Binder design against a Deinococcus N-acetyltransferase

The target is an N-acetyltransferase from Deinococcus.

Target sequence: MLRIPMKVRLQSSPAPEHPLKRPFQTEDLPALADLMFAAYQGTTDFQPGSTLEDALEQIEKTIQGEYGQFLPQASFVLDDDGLLISATLITFWKPFQAPLLAFTMTAPEFKGQGLAALLLKASMNRLYHEGYNQLSLLVTDGNTPAQRLYQRLGFKTFEPAEP

Starting minibinder: MKKNPFGFSWFDALYIFEKMEDRAQAGLDPTSSPELGVDFKGASPEEMMRQFVLFQERYFSLSDEERLRLYEEVNR

Co-folded model of the target and the binder:
């Protein structure tokens, strides 16, 4: 299924606050795999027969830089006493010369509370503070809820340069 | 080669595309498969976004065997 590029120009904004919010830590890998496995159940991105170990492998690949250099300082989680309920994972992907939102995940029982937007704003605020000018992402064509979320945060669909 | 199980096979496309750019920056051809239609020389970030969109479509039209050969090629 094809992905549509979107990007936003970063600008100064208040850092959002949440008592459970913290930056990514390497110890998060197993809990991030749990979150990924739970968050994708019943979605169009879920492949039947997928396992928790498959999710762990995907998280490991992301952290190891297979999808661009991982930026742990710009990646955030909501940590409820060791249970991760939401996460944003940011990489720097050389072909775009920009940070890329690799994953945004929220546990199903916590969806609809603005948690993905909160963490993405935290990532955007941190990236701006570090001198980055934009954030890019690739959203599944037809994922209207995600596209609306990104549009509310100022992301615009990329339009190719005219010849 | 094991397919990405979470419907994230576009992450494989990200990996391959960056490896092709790495090869071009090292003075190699990005790939021997001309139907993929990539041109990294002098490309702006916006042009690279356009090329990635086109690359996705062509990449997902390949057979599993063709994708495996491409993966092996870009890792040589």
């Amino acid at each position: 299924m094809l992905r549509i590029p979107m990007k936003v120009r970063l600008q100064s904004s208040p850092a959002p606050e949440h008592p459970l919010k913290r930056p990514f830590q390497t110890e998060d890998l197993p809990a991030l795999a749990d979150l990924m496995f739970a968050a994708y159940q019943g979605t169009t991105d879920f492949q039947p027969g997928s396992t928790l170990e498959d999710a762990l492998e995907q998280i490991e690949k992301t952290i190891q830089g297979e999808y661009g250099q991982f930026l742990p300082q710009a990646s955030f989680v909501l940590d409820d006493d060791g249970l991760l309920i939401s996460a944003t994972l940011i990489t720097f992907w050389k072909p775009f010369q920009a940070p890329l939102l690799a994953f945004t995940m929220t546990a199903p029982e916590f969806k609809g509370q603005g948690l993905a937007a909160l963490l993405l704003k935290a990532s955007m605020n941190r990236l701006y503070h570090e001198g980055y000018n934009q954030l890019s992402l690739l959203v599944t064509d037809g994922n209207t809820p995600a596209q609306r979320l990104y549009q509310r945060l100022g992301f615009k669909t990329f339009e190719p340069a005219e010849p | 080669m094991k397919k990405n199980p979470f419907g994230f096979s576009w992450f494989d496309a990200l990996y391959i595309f960056e490896k092709m750019e790495d090869r071009a920056q090292a003075g190699l051809d990005p790939t021997s498969s001309p139907e993929l239609g990539v041109d990294f020389k002098g490309a702006s970030p916006e042009e690279m976004m356009r090329q990635f969109v086109l690359f996705q479509e062509r990449y997902f039209s390949l057979s599993d065997e063709e994708r495996l050969r491409l993966y092996e090629e870009v890792n040589r």

All structures and binding effects here are predicted rather than measured, and they may be mistaken.

Step 1 combines L14F, Y15D and D22S, and predicted affinity falls far below that of the starting design, which remains the running best. In the binder's first helix, Leu14 originally rests on target Trp93 and Leu138, Tyr15 touches target Glu66, and Asp22 forms a salt bridge with target Lys94. The variant cannot be placed reliably on the target, so its contacts offer no explanation.

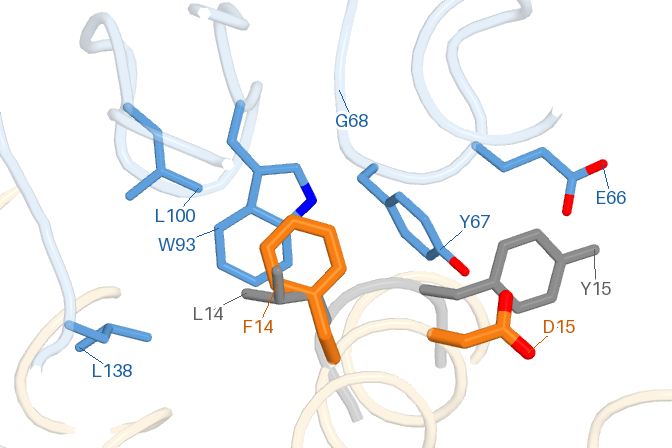
Binder changes L14F and Y15D near target Glu66, Tyr67, Trp93 and Leu138, with old side chains gray, new ones orange and target residues blue. In every panel, a dashed line is a polar contact in that particular model; the text follows the consensus of the predictions, so the two can differ.

Step 2, W10F and F11Y in the binder, is predicted to strengthen binding, and both changes are carried forward. Phe10 keeps the tryptophan's contacts with target Arg3 and Leu138. Tyr11 stays against target Tyr67 and Phe103 and adds a hydrogen bond to the backbone of target Ala102. A hydroxyl that anchors an already packed ring could explain the gain, though neither change is tested alone.

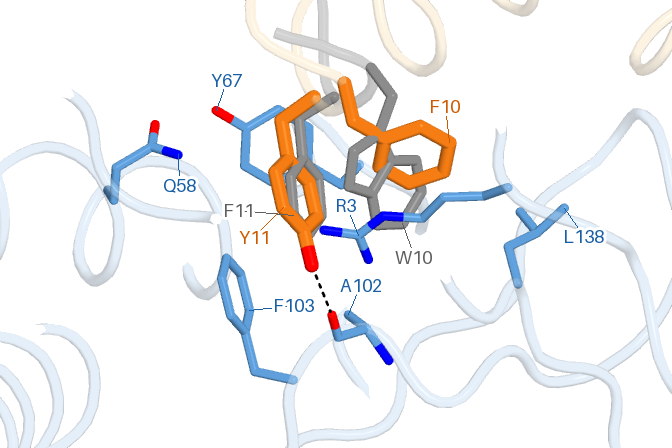
F11Y and W10F with target Arg3, Tyr67, Ala102, Phe103 and Leu138.

In step 3, E46W with R50N greatly weakens predicted affinity, and the pair is dropped. In the binder's second helix, Trp46 lies along target Phe158, Glu159 and Pro160 but gives up the glutamate's salt bridge to target Lys7. Asn50 loses the arginine's contact with target Pro160. The added packing apparently does not repay these losses.

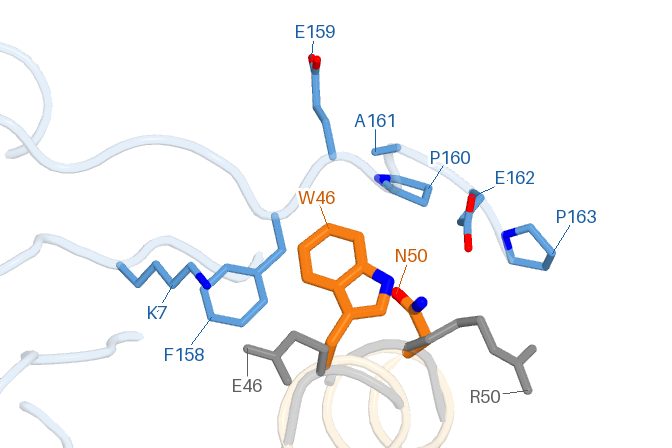
E46W and R50N with target Lys7 and the stretch from Phe158 to Pro163.

Against the running best, F10S, E21R and D22N in step 4 are predicted to give a poorer binder and are not kept. Ser10 hydrogen-bonds to target Arg3 and Asp45 but leaves target Leu138. Arg21 lies against target Lys94 and Pro95, while Asn22 loses the salt bridge to that lysine. Losing either the nonpolar contact or the charge pair could be responsible.

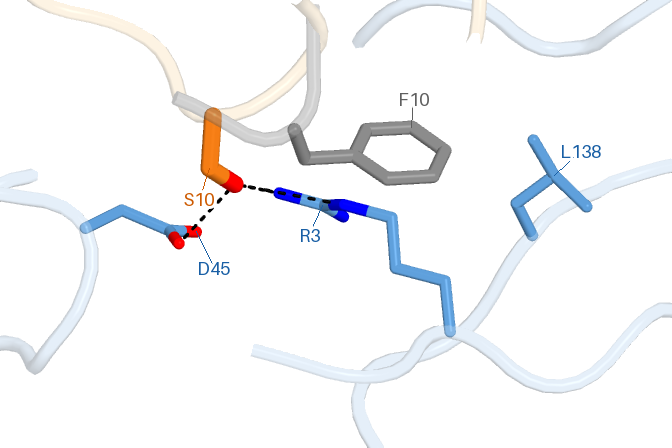
F10S with target Arg3, Asp45 and Leu138.

In step 5, F10M and R50P appear unfavorable to predicted binding, so the running best stands. Met10 reaches target Arg3 and Leu138 as the phenylalanine does, and Pro50 touches target Phe158 as well as Pro160. These contacts do not explain the decline. Proline may strain the binder's second helix, or flexible methionine may fit less firmly than a ring.

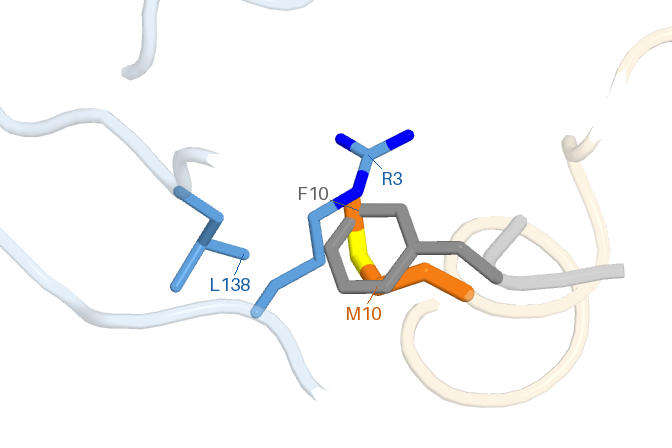
F10M with target Arg3 and Leu138.

Applied alone in step 6, E21Y is predicted to benefit binding and joins the running best. The glutamate, in the binder's first helix, touches only target Pro95, whereas Tyr21 covers target Lys94 and Pro95 and hydrogen-bonds to target Gln97. An aromatic face suits a proline ring and the hydrocarbon part of a lysine, which may account for the improvement.

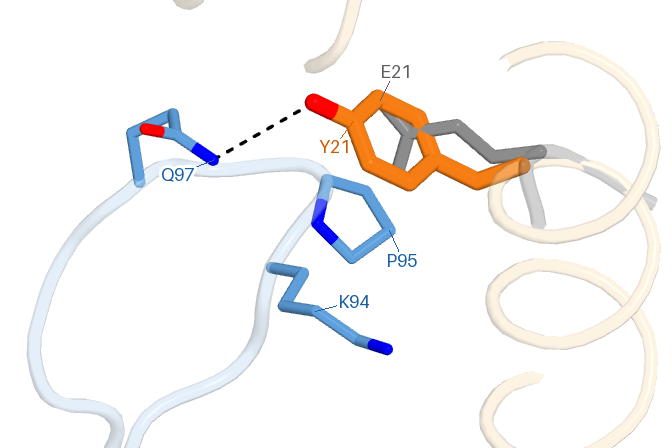
E21Y with target Lys94, Pro95 and Gln97.

Step 7 combines F8Y, Y15F and D22V, and predicted affinity stays about level, so none is adopted. Binder loop residue 8 moves from target Met36, Tyr40, Gln58 and Phe103 to target Gln47. Phe15 keeps the tyrosine's contacts with target Glu66 and Tyr67, and Val22 only grazes target Lys94. The salt bridge can thus be lost without net cost in this combination, although opposing effects may cancel.

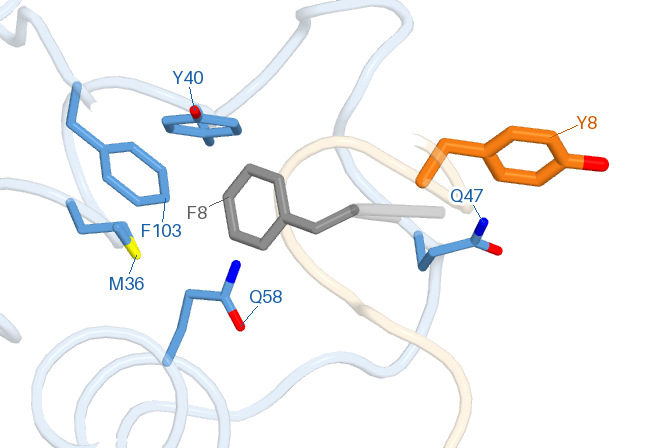
F8Y with target Met36, Tyr40, Gln47, Gln58 and Phe103.

Step 8, Y15D, Y21F and F52I in the binder, leaves predicted binding much as it is, and the running best is unchanged. Asp15 still touches target Glu66 and Tyr67, despite sharing the glutamate's charge. Phe21 keeps its packing without the hydrogen bond to target Gln97. Ile52 holds target Trp93 and Phe96 but no longer reaches target Leu138. Because Y15D is tolerated here, it is an unlikely sole cause of the result in step 1.

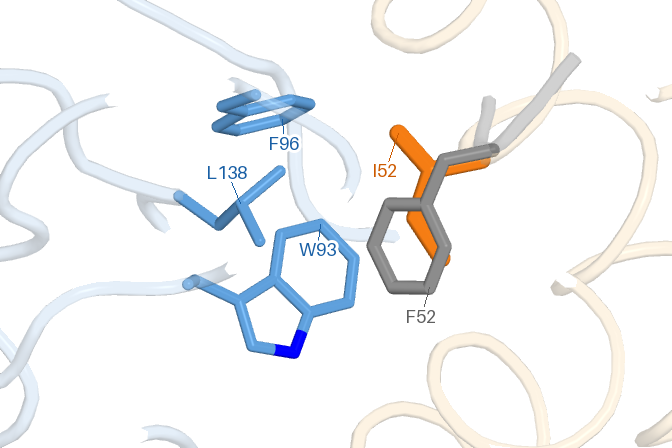
F52I with target Trp93, Phe96 and Leu138.

In step 9, F10H, Y15I and F60A together weaken predicted affinity and are discarded. His10 hydrogen-bonds to target Arg3 but loses target Leu138, Ile15 keeps the tyrosine's partners, and Ala60 no longer reaches target Leu2. As in step 4, a polar residue at binder position 10 may be a poor trade for hydrophobic packing, but the other changes could also contribute.

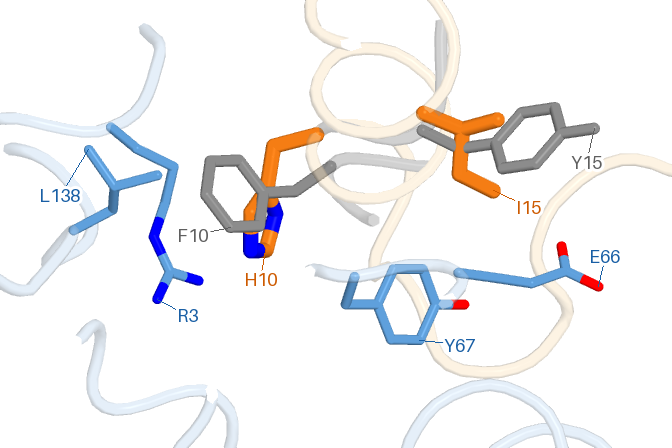
F10H and Y15I with target Arg3, Glu66, Tyr67 and Leu138.

Against the running best, L14E in step 10 is predicted to give a far poorer binder and is rejected. Leu14 sits among target Tyr67, Trp93 and Leu100. Glu14 forms a salt bridge with target Arg3 and touches target Trp93 and Leu138, but the binder shifts, and its Phe6 loses target Ser50, Asp54 and Ala55. Placing a carboxylate in this nonpolar patch probably costs more than the salt bridge returns.

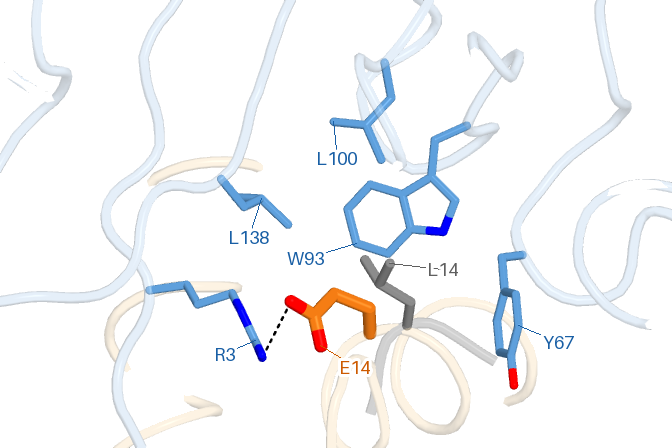
L14E with target Arg3, Tyr67, Trp93, Leu100 and Leu138.

In step 11, F6Y seems of little consequence for predicted binding and is not taken up. Binder Phe6 nestles against target Met36, Phe37, Tyr40, Ser50, Asp54 and Ala55, while Tyr6 finds no stable partner. The contacts do not explain why so much packing can vanish without penalty. This loop may contribute less than its modelled fit suggests.

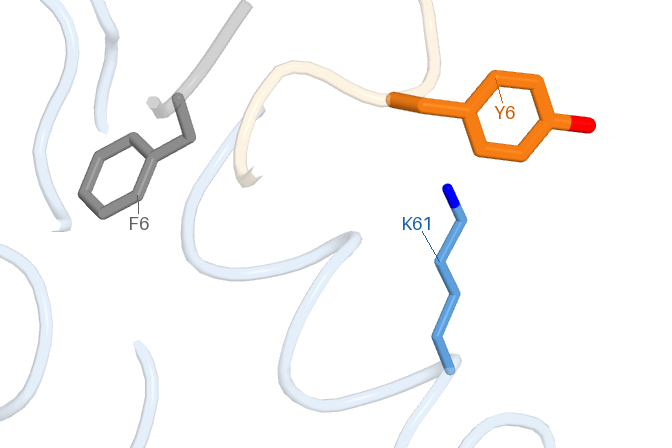
F6Y near target Lys61, with the old binder laid onto the new pose.

Applied together in step 12, P5A, A43L and F60Y are predicted to benefit binding, and all are carried forward. Ala5 stays on target Asp54 but loses a backbone hydrogen bond to target Ser50, while neighboring binder Phe6 gains one to target Gln58. Binder residue 43 has no lasting target contact before or after. Tyr60 moves from target Leu2 to Met1 and hydrogen-bonds to its backbone. The new anchor or a freer loop could help, but their shares cannot be separated.

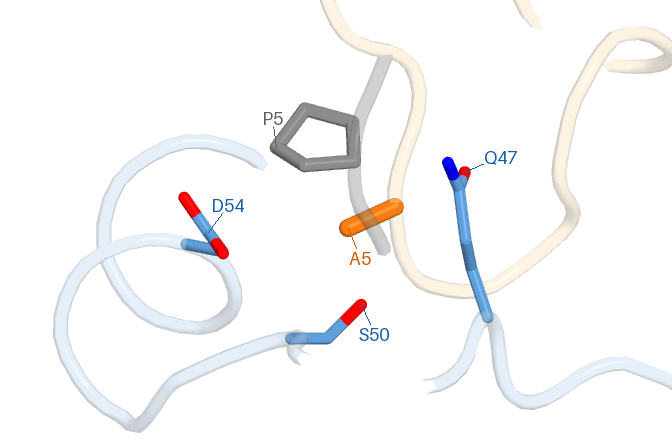
P5A with target Gln47, Ser50 and Asp54.

Step 13 combines Y11I and V53K, and predicted affinity diminishes, so both are dropped. Ile11 still meets target Tyr67 and Phe103 but loses the packing and hydrogen bond at target Ala102. Lys53 touches target Ile4 in place of the valine's partners, target Leu2 and Pro5. The result fits a useful role for the binder's Tyr11 hydroxyl, though a charge at position 53 may also hurt.

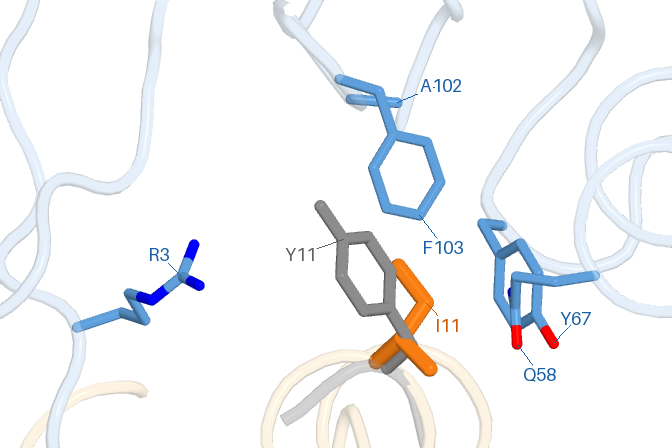
Y11I with target Tyr67, Ala102 and Phe103.

Step 14, D22Q in the binder, is predicted to weaken binding, and Asp22 stays. Neutral glutamine loses the salt bridge to target Lys94, and binder Glu18 also lets go of that lysine. This single change suggests that the charge pair helps secure the first helix, although step 7 shows that it is not needed in every combination.

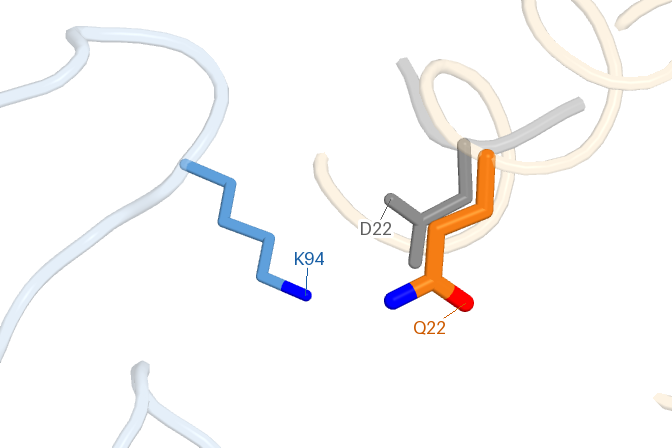
D22Q with target Lys94.

In step 15, L14A with E57A lowers predicted affinity, and neither is kept. Ala14 still touches target Trp93 but loses target Leu100 and the backbone hydrogen bond to Trp93. Binder residue 57 only brushes target Leu2 in either form. An underfilled patch at position 14 is the likelier cause, though the pair does not prove it.

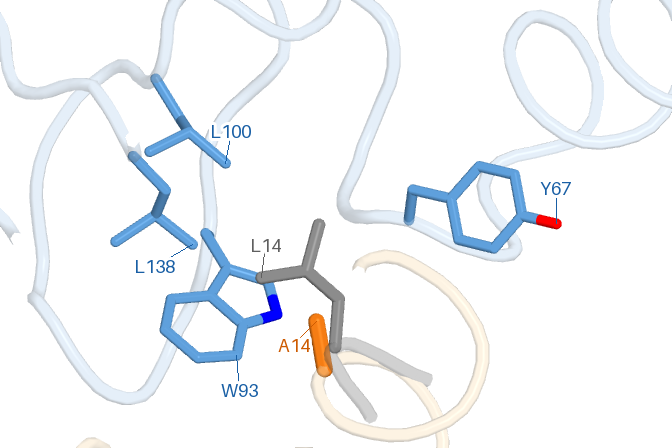
L14A with target Tyr67, Trp93, Leu100 and Leu138.

Against the running best, F17P and F52L in step 16 are predicted to give a far poorer binder and are set aside. Both residues stay on target Trp93, but Pro17 loses target Pro95 and Leu52 loses target Phe96. Proline also lacks the backbone NH that a helix relies on. Since isoleucine is tolerated at binder position 52 in step 8, suspicion falls more on F17P, but it is not tested alone.

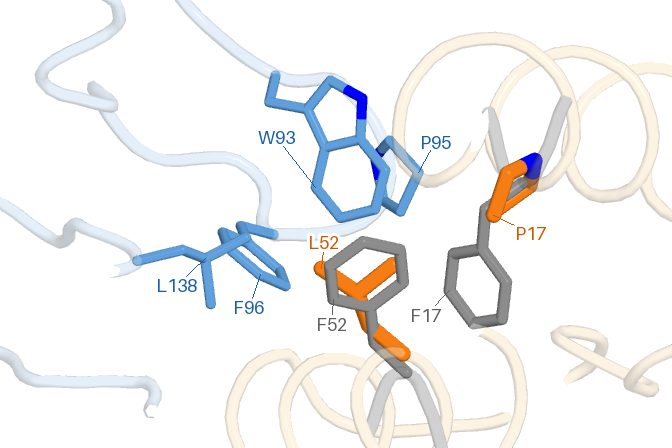
F52L and F17P with target Trp93, Pro95, Phe96 and Leu138.

In step 17, Y21F appears to make little difference to predicted binding, so Tyr21 stays. Either ring lies against target Lys94 and Pro95, and in the running best the tyrosine no longer bonds to target Gln97. The gain in step 6 therefore probably comes from the ring rather than the hydroxyl.

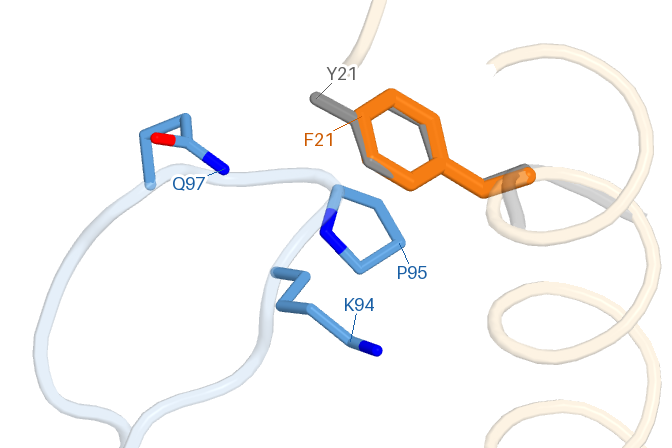
Y21F with target Lys94, Pro95 and Gln97.

Applied alone in step 18, A5K is predicted to be roughly neutral for binding and is not adopted. Lys5 keeps the alanine's contact with target Asp54 and adds a salt bridge to it. On a loop, such a pair may only just repay the cost of shedding water and ordering a long side chain.

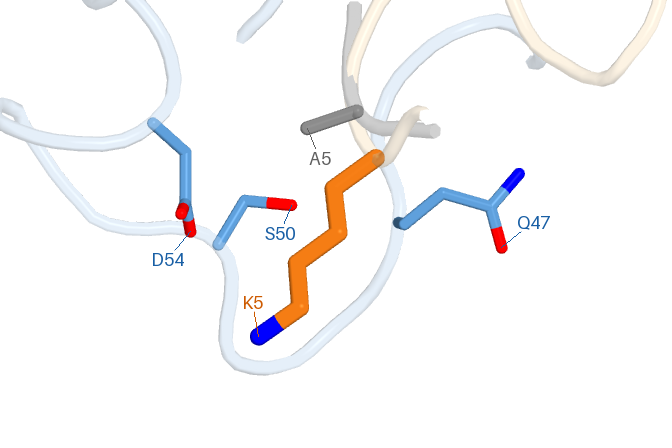
A5K with target Gln47, Ser50 and Asp54.

Step 19 combines A5T, F6E and M49R, and predicted affinity is about the same, leaving the running best in place. Thr5 and Glu6 hold no stable contact with the target, and binder Gly7 loses its backbone hydrogen bond to target Asp45. Arg49 keeps target Pro5 and Phe96, loses target Phe158, and hydrogen-bonds to target Gln134 and Ser136, close to the like charge of target Lys7. The new bonds may offset the losses, or, as step 11 suggests, the loop may matter little.

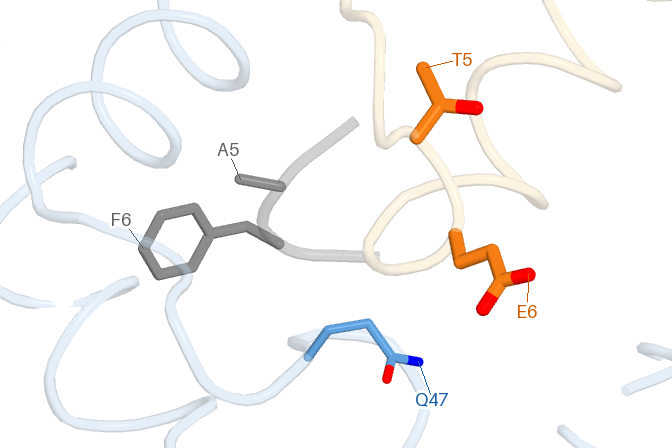
F6E and A5T near target Gln47, with the old binder laid onto the new pose.

The best design overall is the one from step 12, carrying P5A, W10F, F11Y, E21Y, A43L and F60Y. It is predicted to bind far better than the start, with a confidently modelled interface.

Final sequence: MKKNAFGFSFYDALYIFEKMYDRAQAGLDPTSSPELGVDFKGLSPEEMMRQFVLFQERYYSLSDEERLRLYEEVNR

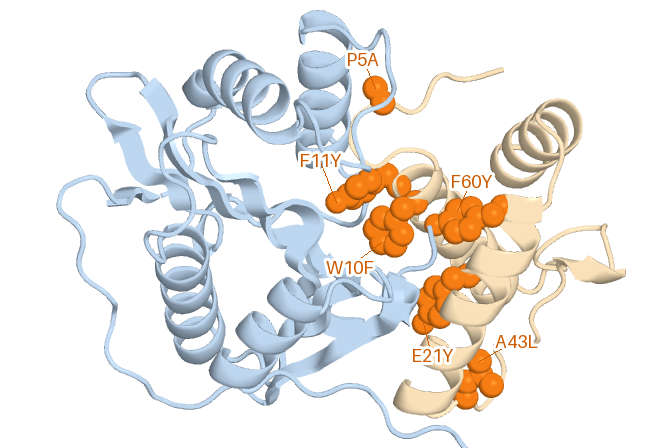
The whole final complex, with the target pale blue, the binder pale orange and side chains that differ from the start as orange spheres.

The predictions favor a binder that covers target Trp93, Pro95, Phe96, Leu100 and Leu138 with nonpolar side chains from both interface helices. Binder Leu14, Phe17 and Phe52 surround target Trp93, with binder Met48 and Met49 on target Phe96. Leucine is the preferred fit at position 14, and position 21 benefits from an aromatic ring, either tyrosine or phenylalanine. On the evidence of combined changes, phenylalanine suits position 10, and tyrosines at 11 and 60 pair packing with hydrogen bonds to the target's backbone. Acidic Asp22 is favored opposite target Lys94, as is, less certainly, Glu46 opposite target Lys7.

The predictions argue most clearly against a negative charge at binder position 14. They also lean against shrinking that side chain, putting polar residues at position 10 and introducing proline into either interface helix. Binder position 15 and loop positions 5, 6 and 8 are more forgiving, and neither extensive packing nor an extra salt bridge in that loop reliably improves predicted binding.